The target was a MarR family transcriptional regulator from Burkholderia lata, possibly a single domain of it, and the starting design was a 74-residue minibinder. All structures and binding effects described here were computed, and none was measured.

Target sequence: MFRREIGISRRDWRILAFVGQFPELNLTRLAELTELDTVVASRCVTQLVQRGLLDNTRQPTNKRVSALRLTEPGKVVYEQARMAGRQYNVEFAACLTDEEARQLETLMGKLEARAEELTQRQIELSRGVEGDSGDE

Starting design: SLARMYKLPFFVVRFMRHLLRYVYALNTYRRTAKEVAEEGSTGEKEEAIEEAIEEMAENDEEMDEAYIEILKLT

Structure prediction before any mutation:
């Protein structure tokens, strides 16, 4: 959930979230995660650096690699948006009693286990040539 | 691409499961804190509050991790 009053776009939010979650993220990896071409990603990062929300510093151990991090103002903006989302999630779930929430959590546990099983099966199929493994 | 589509339900379910655990812990925290304010603290009540805070923190982190995976897929 993005806020015009905070002055960040959905794309800005995605960039801040990825940088906040993955330490030492470089521009190439950010472009991959956001599915932006490198030129667009570079421009977005430059704008966020100019706004004081990101820092983009070359690594001392490898000068061809830079690392992105949130500045202190960037952390403030990121945390404000994250907390607003958490408050919304809590309000969303508040329609459930404690007993209803516990029962639903148990049922979701069954679904999570099933989804993990099916995801693992898809990983096995993807390791082979597309479509040659037959079913499991 | 198709593999990404199969991963999305897993992370959505995981996010929801941790949200429910977070809310349960939050409600436990609120209830116990009210008891302390009204009846005074005990070792057991303080322990329950600490456990609830730890559960909230753990599930908050799990929700963040699941959310980032959802962002990768959407």
């Amino acid at each position: 959930m993005f806020r015009r009053e905070i002055g960040i776009s959905r794309r800005d939010w995605r960039i801040l979230a990825f940088v906040g979650q993955f330490p030492e993220l470089n521009l190439t990896r950010l472009a991959e995660l956001t599915e932006l071409d490198t030129v667009v990603a570079s421009r977005c990062v430059t704008q966020l650096v100019q706004r004081g929300l990101l820092d983009n510093t070359r690594q001392p151990t490898n000068k061809r690699v830079s690392a992105l991090r949130l500045t202190e103002p960037g952390k403030v903006v990121y945390e404000q948006a994250r907390m607003a989302g958490r408050q919304y999630n809590v309000e969303f779930a508040a329609c459930l009693t404690d007993e209803e929430a516990r029962q639903l959590e148990t049922l979701m546990g069954k679904l999570e286990a099933r989804a993990e099983e099916l995801t693992q099966r898809q990983i096995e199929l993807s390791r082979g040539v597309e479509g040659d493994s037959g079913d499991e | 691409s198709l593999a990404r589509m199969y991963k999305l339900p897993f992370f959505v379910v995981r996010f929801m499961r941790h949200l429910l655990r977070y809310v349960y812990a939050l409600n436990t925290y609120r209830r116990t804190a009210k008891e302390v304010a009204e009846e005074g603290s005990t070792g057991e009540k303080e322990e329950a509050i600490e456990e609830a805070i730890e559960e909230m923190a753990e599930n908050d982190e799990e929700m963040d991790e699941a959310y980032i995976e959802i962002l990768k897929l959407t």

The binder lay against the target with two helices. Its first helix ran along the target's helical residues from Arg86 to Gln122, mixing nonpolar packing with salt bridges to Glu105, Glu112 and Asp98. Its second helix paired acidic side chains with the target's Arg82 and Arg86, then covered the stretch from Trp13 to Phe22. Each variant was built on, and compared with, the best design so far, called the baseline.

## Variant 1: position 27

When asparagine 27 was changed to leucine, predicted binding got much worse. Asn27, on the binder's first helix, had hydrogen-bonded to the target's Asp98, whereas leucine cannot donate such a bond and found no steady partner. Contacts with the target's Phe92, Ala101 and Trp13 also disappeared, suggesting that the bond had helped seat the binder.

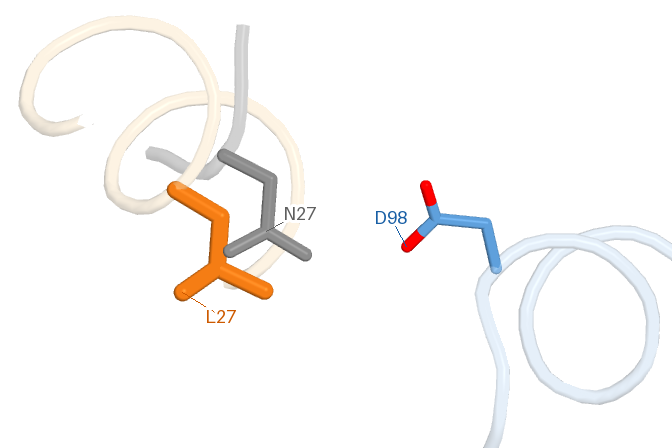
Asparagine 27 to leucine beside the target's Asp98, with the old side chain gray, the new one orange and target residues blue. Only one of the repeated predictions is pictured each time, with dashes for its possible hydrogen bonds; the text goes by what most predictions agree on, which may be fewer bonds.

## Variant 2: position 65

Bearing the swap of glutamate 65 to aspartate, the binder was predicted to bind with about the same strength. Both side chains only grazed the target's Gln21 from the second helix, so shortening the acid probably cost little. The baseline stayed.

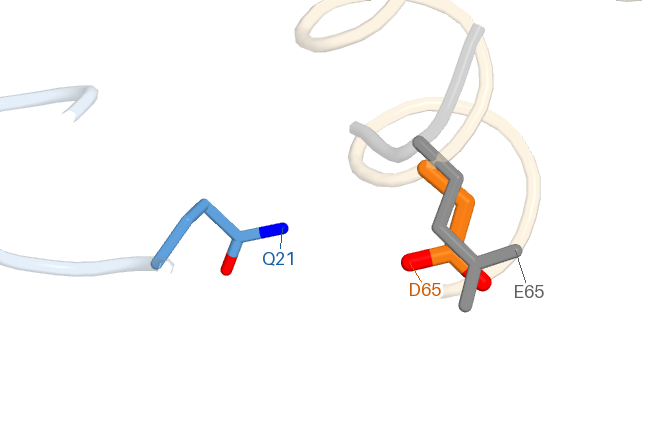
Glutamate 65 to aspartate, with the target's Gln21.

## Variant 3: position 68

Applied to this binder, isoleucine 68 to alanine was predicted to be detrimental. On the second helix, Ile68 had nestled against the target's Ala17, Phe18, Gln21 and Phe22. Alanine reached only Gln21, and the binder's Lys72 lost the target's Phe18 and Leu33. A methyl group was apparently too small to cover this largely nonpolar patch.

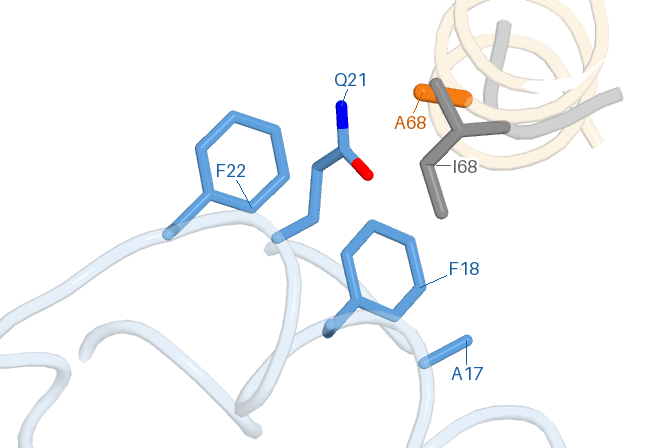
Isoleucine 68 to alanine, with the target's Ala17, Phe18, Gln21 and Phe22.

## Variant 4: position 68

Isoleucine 68 to tryptophan, placed in the baseline, appeared unfavorable to predicted binding. The indole kept the target's Ala17, Phe18 and Gln21 but missed Phe22. The binder's Tyr67 lost its hydrogen bond to the target's Trp13, and packing on the target's Phe18 and Asn89 thinned. With alanine also worse, the site seemed to need a side chain of matching size and shape.

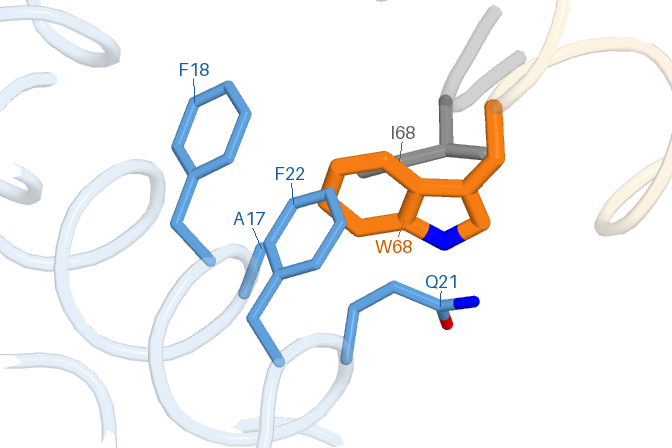
Isoleucine 68 to tryptophan, with the target's Ala17, Phe18, Gln21 and Phe22.

## Variant 5: position 27

With asparagine 27 changed to aspartate, modelled binding got worse. Aspartate has nearly the same shape, but it put a negative charge beside the target's Asp98 where there had been a hydrogen bond. Neither it nor leucine offered a donor, which probably explains why both fell short.

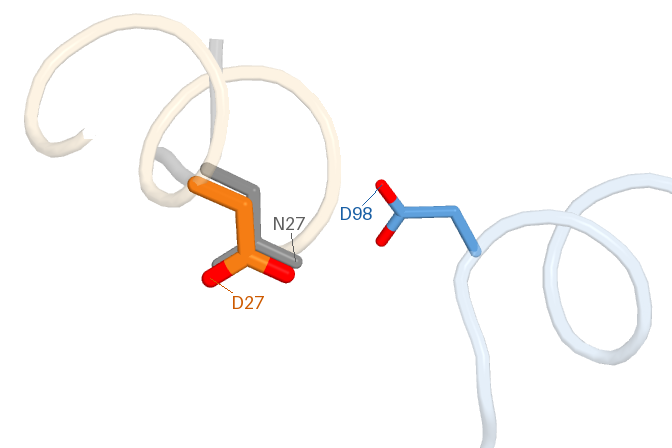
Asparagine 27 to aspartate, with the target's Asp98.

## Variant 6: position 64

Carrying aspartate 64 to alanine, the binder was expected to bind less strongly. Asp64, on the second helix, had formed salt bridges with the target's Arg82 and Arg86. Alanine merely brushed Arg82, and the binder's neighboring Met63 came off Arg86. These arginines seemed to favor an acidic partner.

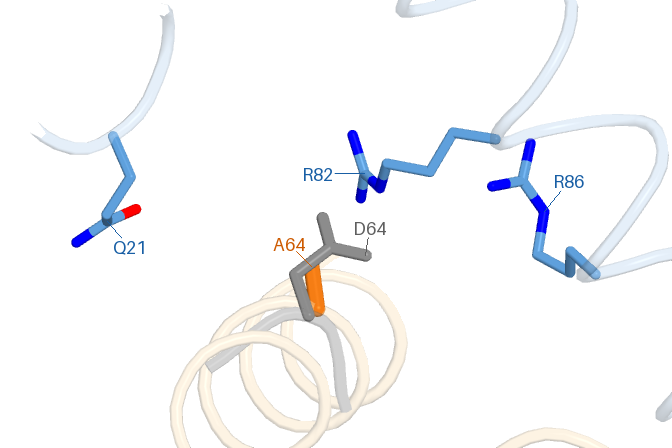
Aspartate 64 to alanine, with the target's Gln21, Arg82 and Arg86.

## Variant 7: position 16

Methionine 16 to leucine was predicted to be roughly neutral for binding. Met16, on the first helix, had rested on the target's Phe92 and Met108, and leucine kept only Met108. A similarly sized nonpolar residue apparently sufficed without reaching Phe92. The swap was not carried forward.

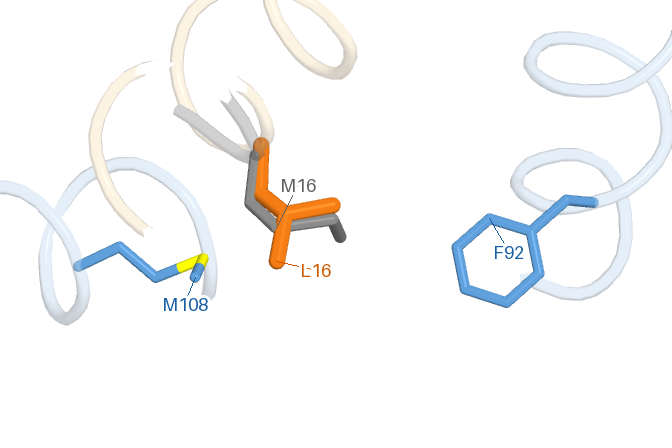
Methionine 16 to leucine, with the target's Phe92 and Met108.

## Variant 8: position 74

In the baseline, threonine 74 to glycine appeared unfavorable to computed binding. Thr74, the binder's last residue, had only skimmed the target's Arg14, and glycine made no steady contact. The binder's Leu71 gained packing on Arg14, but contacts with the target's Trp13, Phe22 and Leu33 were lost. So light a touch hardly explains the result, though flexible glycine may have loosened the adjoining helix.

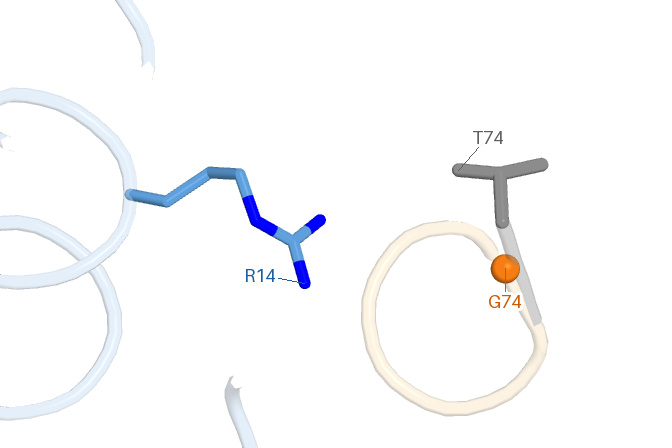
Threonine 74 to glycine, with the target's Arg14.

## Variant 9: position 63

When methionine 63 was changed to tyrosine, predicted binding got worse. This second-helix position traded packing on the target's Arg86 for a hydrogen bond to its Asn89. Meanwhile the binder's Phe15, Met16 and Leu26 lost the target's Asn89, Phe92 and Val90, respectively. The rigid ring may have disturbed more packing than its new bond repaid.

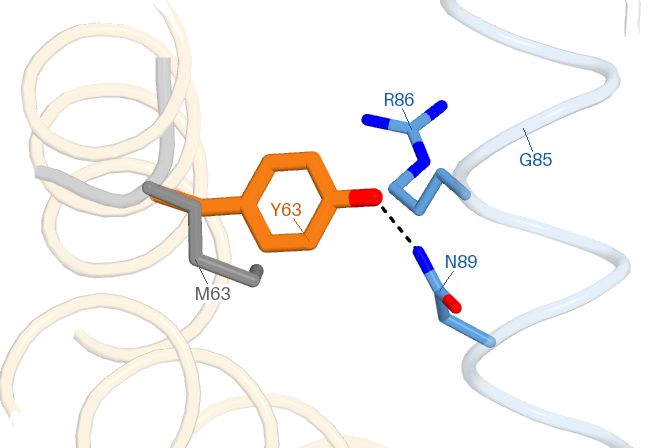
Methionine 63 to tyrosine, with the target's Gly85, Arg86 and Asn89.

## Variant 10: position 10

Bearing phenylalanine 10 to lysine, the binder was predicted to bind more strongly. Phe10, on the first helix, had lain against the target's Glu112, Ala115 and Glu116. Lysine kept Ala115 and Glu116, and the binder's Tyr6 gained a hydrogen bond to the target's Gln122. A positive charge plausibly suited this acidic surface better than an aromatic ring, although lysine showed no salt bridge in this model. This variant became the baseline.

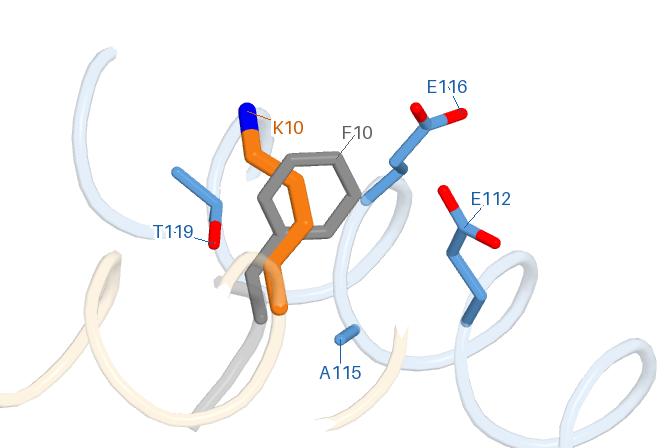
Phenylalanine 10 to lysine, with the target's Glu112, Ala115, Glu116 and Thr119.

## Variant 11: position 15

Applied to the new baseline, phenylalanine 15 to asparagine was predicted to be detrimental. The ring had packed on the target's Asn89 from the first helix, while the smaller, polar asparagine held no lasting contact. Packing on the target's Phe92 and Phe18 also fell away, so the ring may have supported the placement of both binder helices.

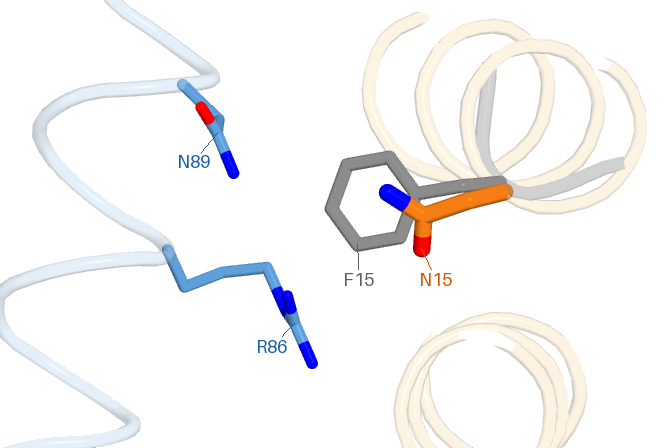
Phenylalanine 15 to asparagine, with the target's Arg86 and Asn89.

## Variant 12: position 21

Arginine 21 to histidine seemed unfavorable to modelled binding. From the first helix, Arg21 had formed a salt bridge with the target's Glu105. Histidine, shorter and mostly uncharged, still packed there but offered only a hydrogen bond. The binder's Arg17 also lost its bridge to Glu105 and its packing on the target's Gly109 and Glu112, suggesting that the arginines worked together.

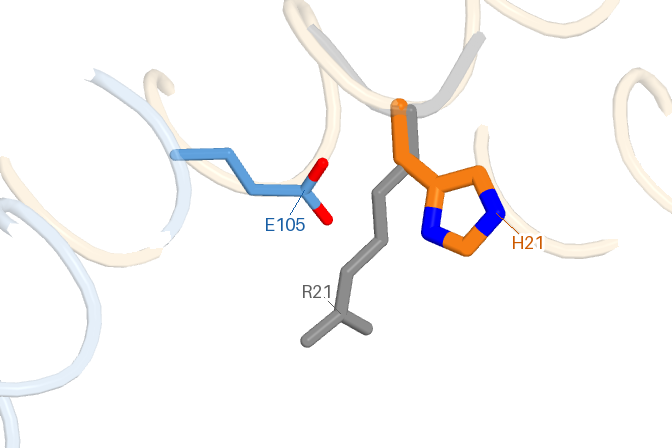
Arginine 21 to histidine, with the target's Glu105.

## Variant 13: positions 4, 21 and 67

With arginine 4 to glutamate, arginine 21 to lysine and tyrosine 67 to lysine made together, predicted binding got much worse. The binder's Glu4 lost the salt bridge to the target's Glu35, and Lys21 touched the target's Glu105 without bridging to it. Lys67 scarcely reached the target's Trp13, where tyrosine had packed, and nearby contacts with the target's Ala17 and Phe18 weakened. Any of these losses could have contributed, and no swap could be singled out.

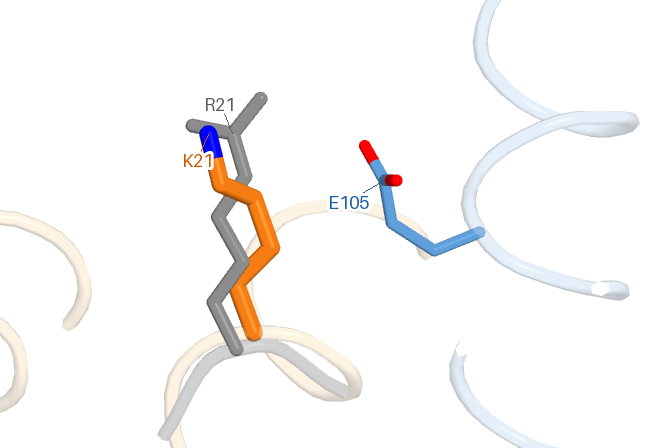
Arginine 21 to lysine, with the target's Glu105.

## Variant 14: position 71

Carrying leucine 71 to phenylalanine, the binder was computed to bind less strongly. Late in the second helix, Leu71 had packed on the target's Trp13 and Phe18 and made a backbone hydrogen bond with its Arg14. Phenylalanine retained only Trp13, and the binder's contacts with the target's Leu33 and Gln122 suffered too. The flat ring probably fitted this spot less well than branched leucine.

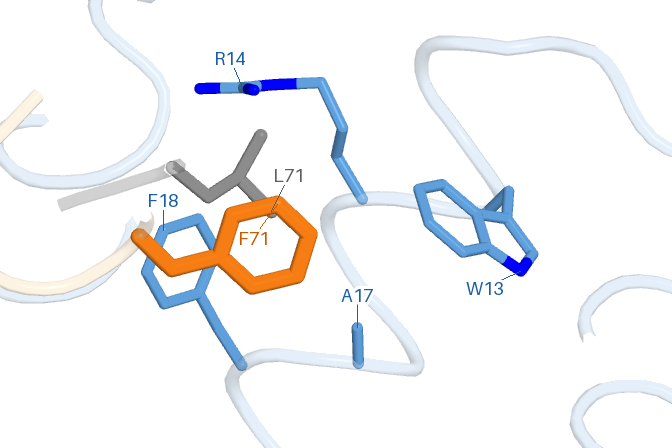
Leucine 71 to phenylalanine, with the target's Trp13, Arg14, Ala17 and Phe18.

## Variant 15: positions 19, 26 and 68

Together, leucine 19 to lysine, leucine 26 to lysine and isoleucine 68 to leucine were predicted to be severely detrimental. The original residues had packed on the target's Asn89, Val90 and Ala17-to-Phe22 patch, respectively. The variant could not be placed reliably on the target, so its contacts were unknown. Charges in place of nonpolar packing were a plausible cause, but the change at 68 could also have mattered.

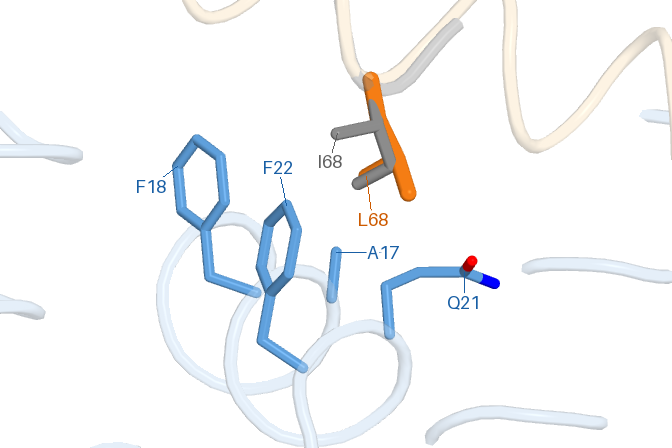
Isoleucine 68 to leucine, with the variant laid onto the earlier design's pose beside the target's Ala17, Phe18, Gln21 and Phe22.

## Variant 16: position 17

Placed in the baseline, arginine 17 to tyrosine appeared strongly unfavorable to predicted binding. Arg17, in the middle of the first helix, had bridged to the target's Glu105 and Glu112 while lying across its Met108 and Gly109. Tyrosine preserved much of the packing but neither salt bridge, and contacts with the target's Asp98 and Gln122 were lost as well. Bulk evidently could not stand in for charge here.

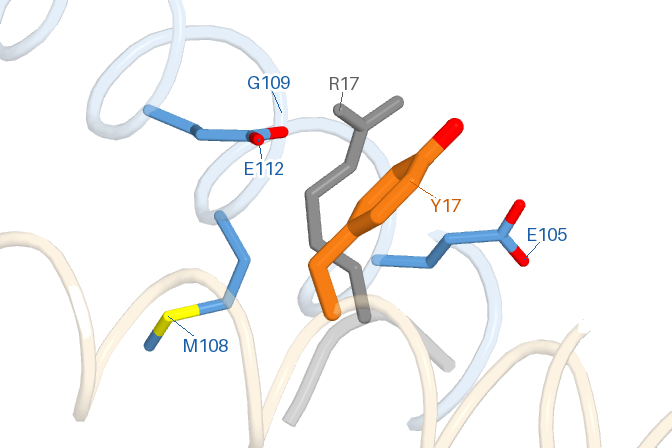
Arginine 17 to tyrosine, with the target's Glu105, Met108, Gly109 and Glu112.

## Variant 17: positions 6, 9 and 24

When tyrosine 6 to phenylalanine, proline 9 to glutamine and tyrosine 24 to valine were combined on the first helix, predicted binding got better. Phe6 gave up tyrosine's hydrogen bonds to the target's Thr119 and Gln122, but still packed on both and added Leu118. Val24 stayed on the target's Asp98 and also reached its Arg102. The binder's Leu2 and Lys7 gained contacts with the target's Gln122 and Thr119, respectively.

Position 9 had no steady contact before or after, though removing proline may have helped the helix. The gain could not be assigned to any one swap, and all three were kept.

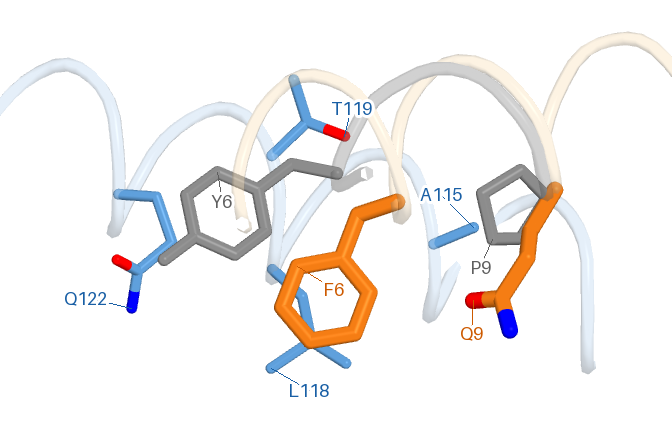
Tyrosine 6 to phenylalanine and proline 9 to glutamine, with the target's Ala115, Leu118, Thr119 and Gln122.

## The final design

Final sequence: SLARMFKLQKFVVRFMRHLLRYVVALNTYRRTAKEVAEEGSTGEKEEAIEEAIEEMAENDEEMDEAYIEILKLT

The best design was variant 17, which carried Phe6, Gln9, Lys10 and Val24. It was predicted to bind far better than the start, with a confidently modelled interface in which the binder's Lys10 now formed a salt bridge with the target's Glu116.

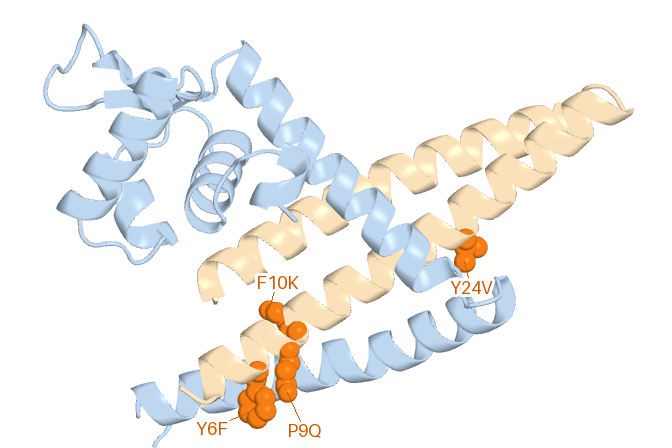
The whole final complex, with the target pale blue, the binder pale orange and side chains that differ from the start as orange spheres.

## What this target wants

The predictions favored charges that complement the target: arginines at binder positions 17 and 21 facing Glu105, with Arg17 also reaching Glu112, lysine at 10 near Glu116, and aspartate at 64 facing Arg82 and Arg86. Opposite the target's Asp98, they favored a hydrogen-bond donor, asparagine, at 27.

Packing was best served by the binder's Phe15 and Met63 against the target's Asn89 and Arg86, and by branched Ile68 and Leu71 around its Phe18. Binder position 16 accepted methionine or leucine, and 65 accepted either acid. Support for Phe6, Gln9 and Val24, and for keeping Arg4, Leu19, Leu26 and Tyr67, came only from combined swaps.

The predictions argued against breaking the salt bridges, putting an acid or a nonpolar residue at 27, shrinking 15 or 68, placing aromatic rings at 63, 68 or 71, and ending the binder in glycine.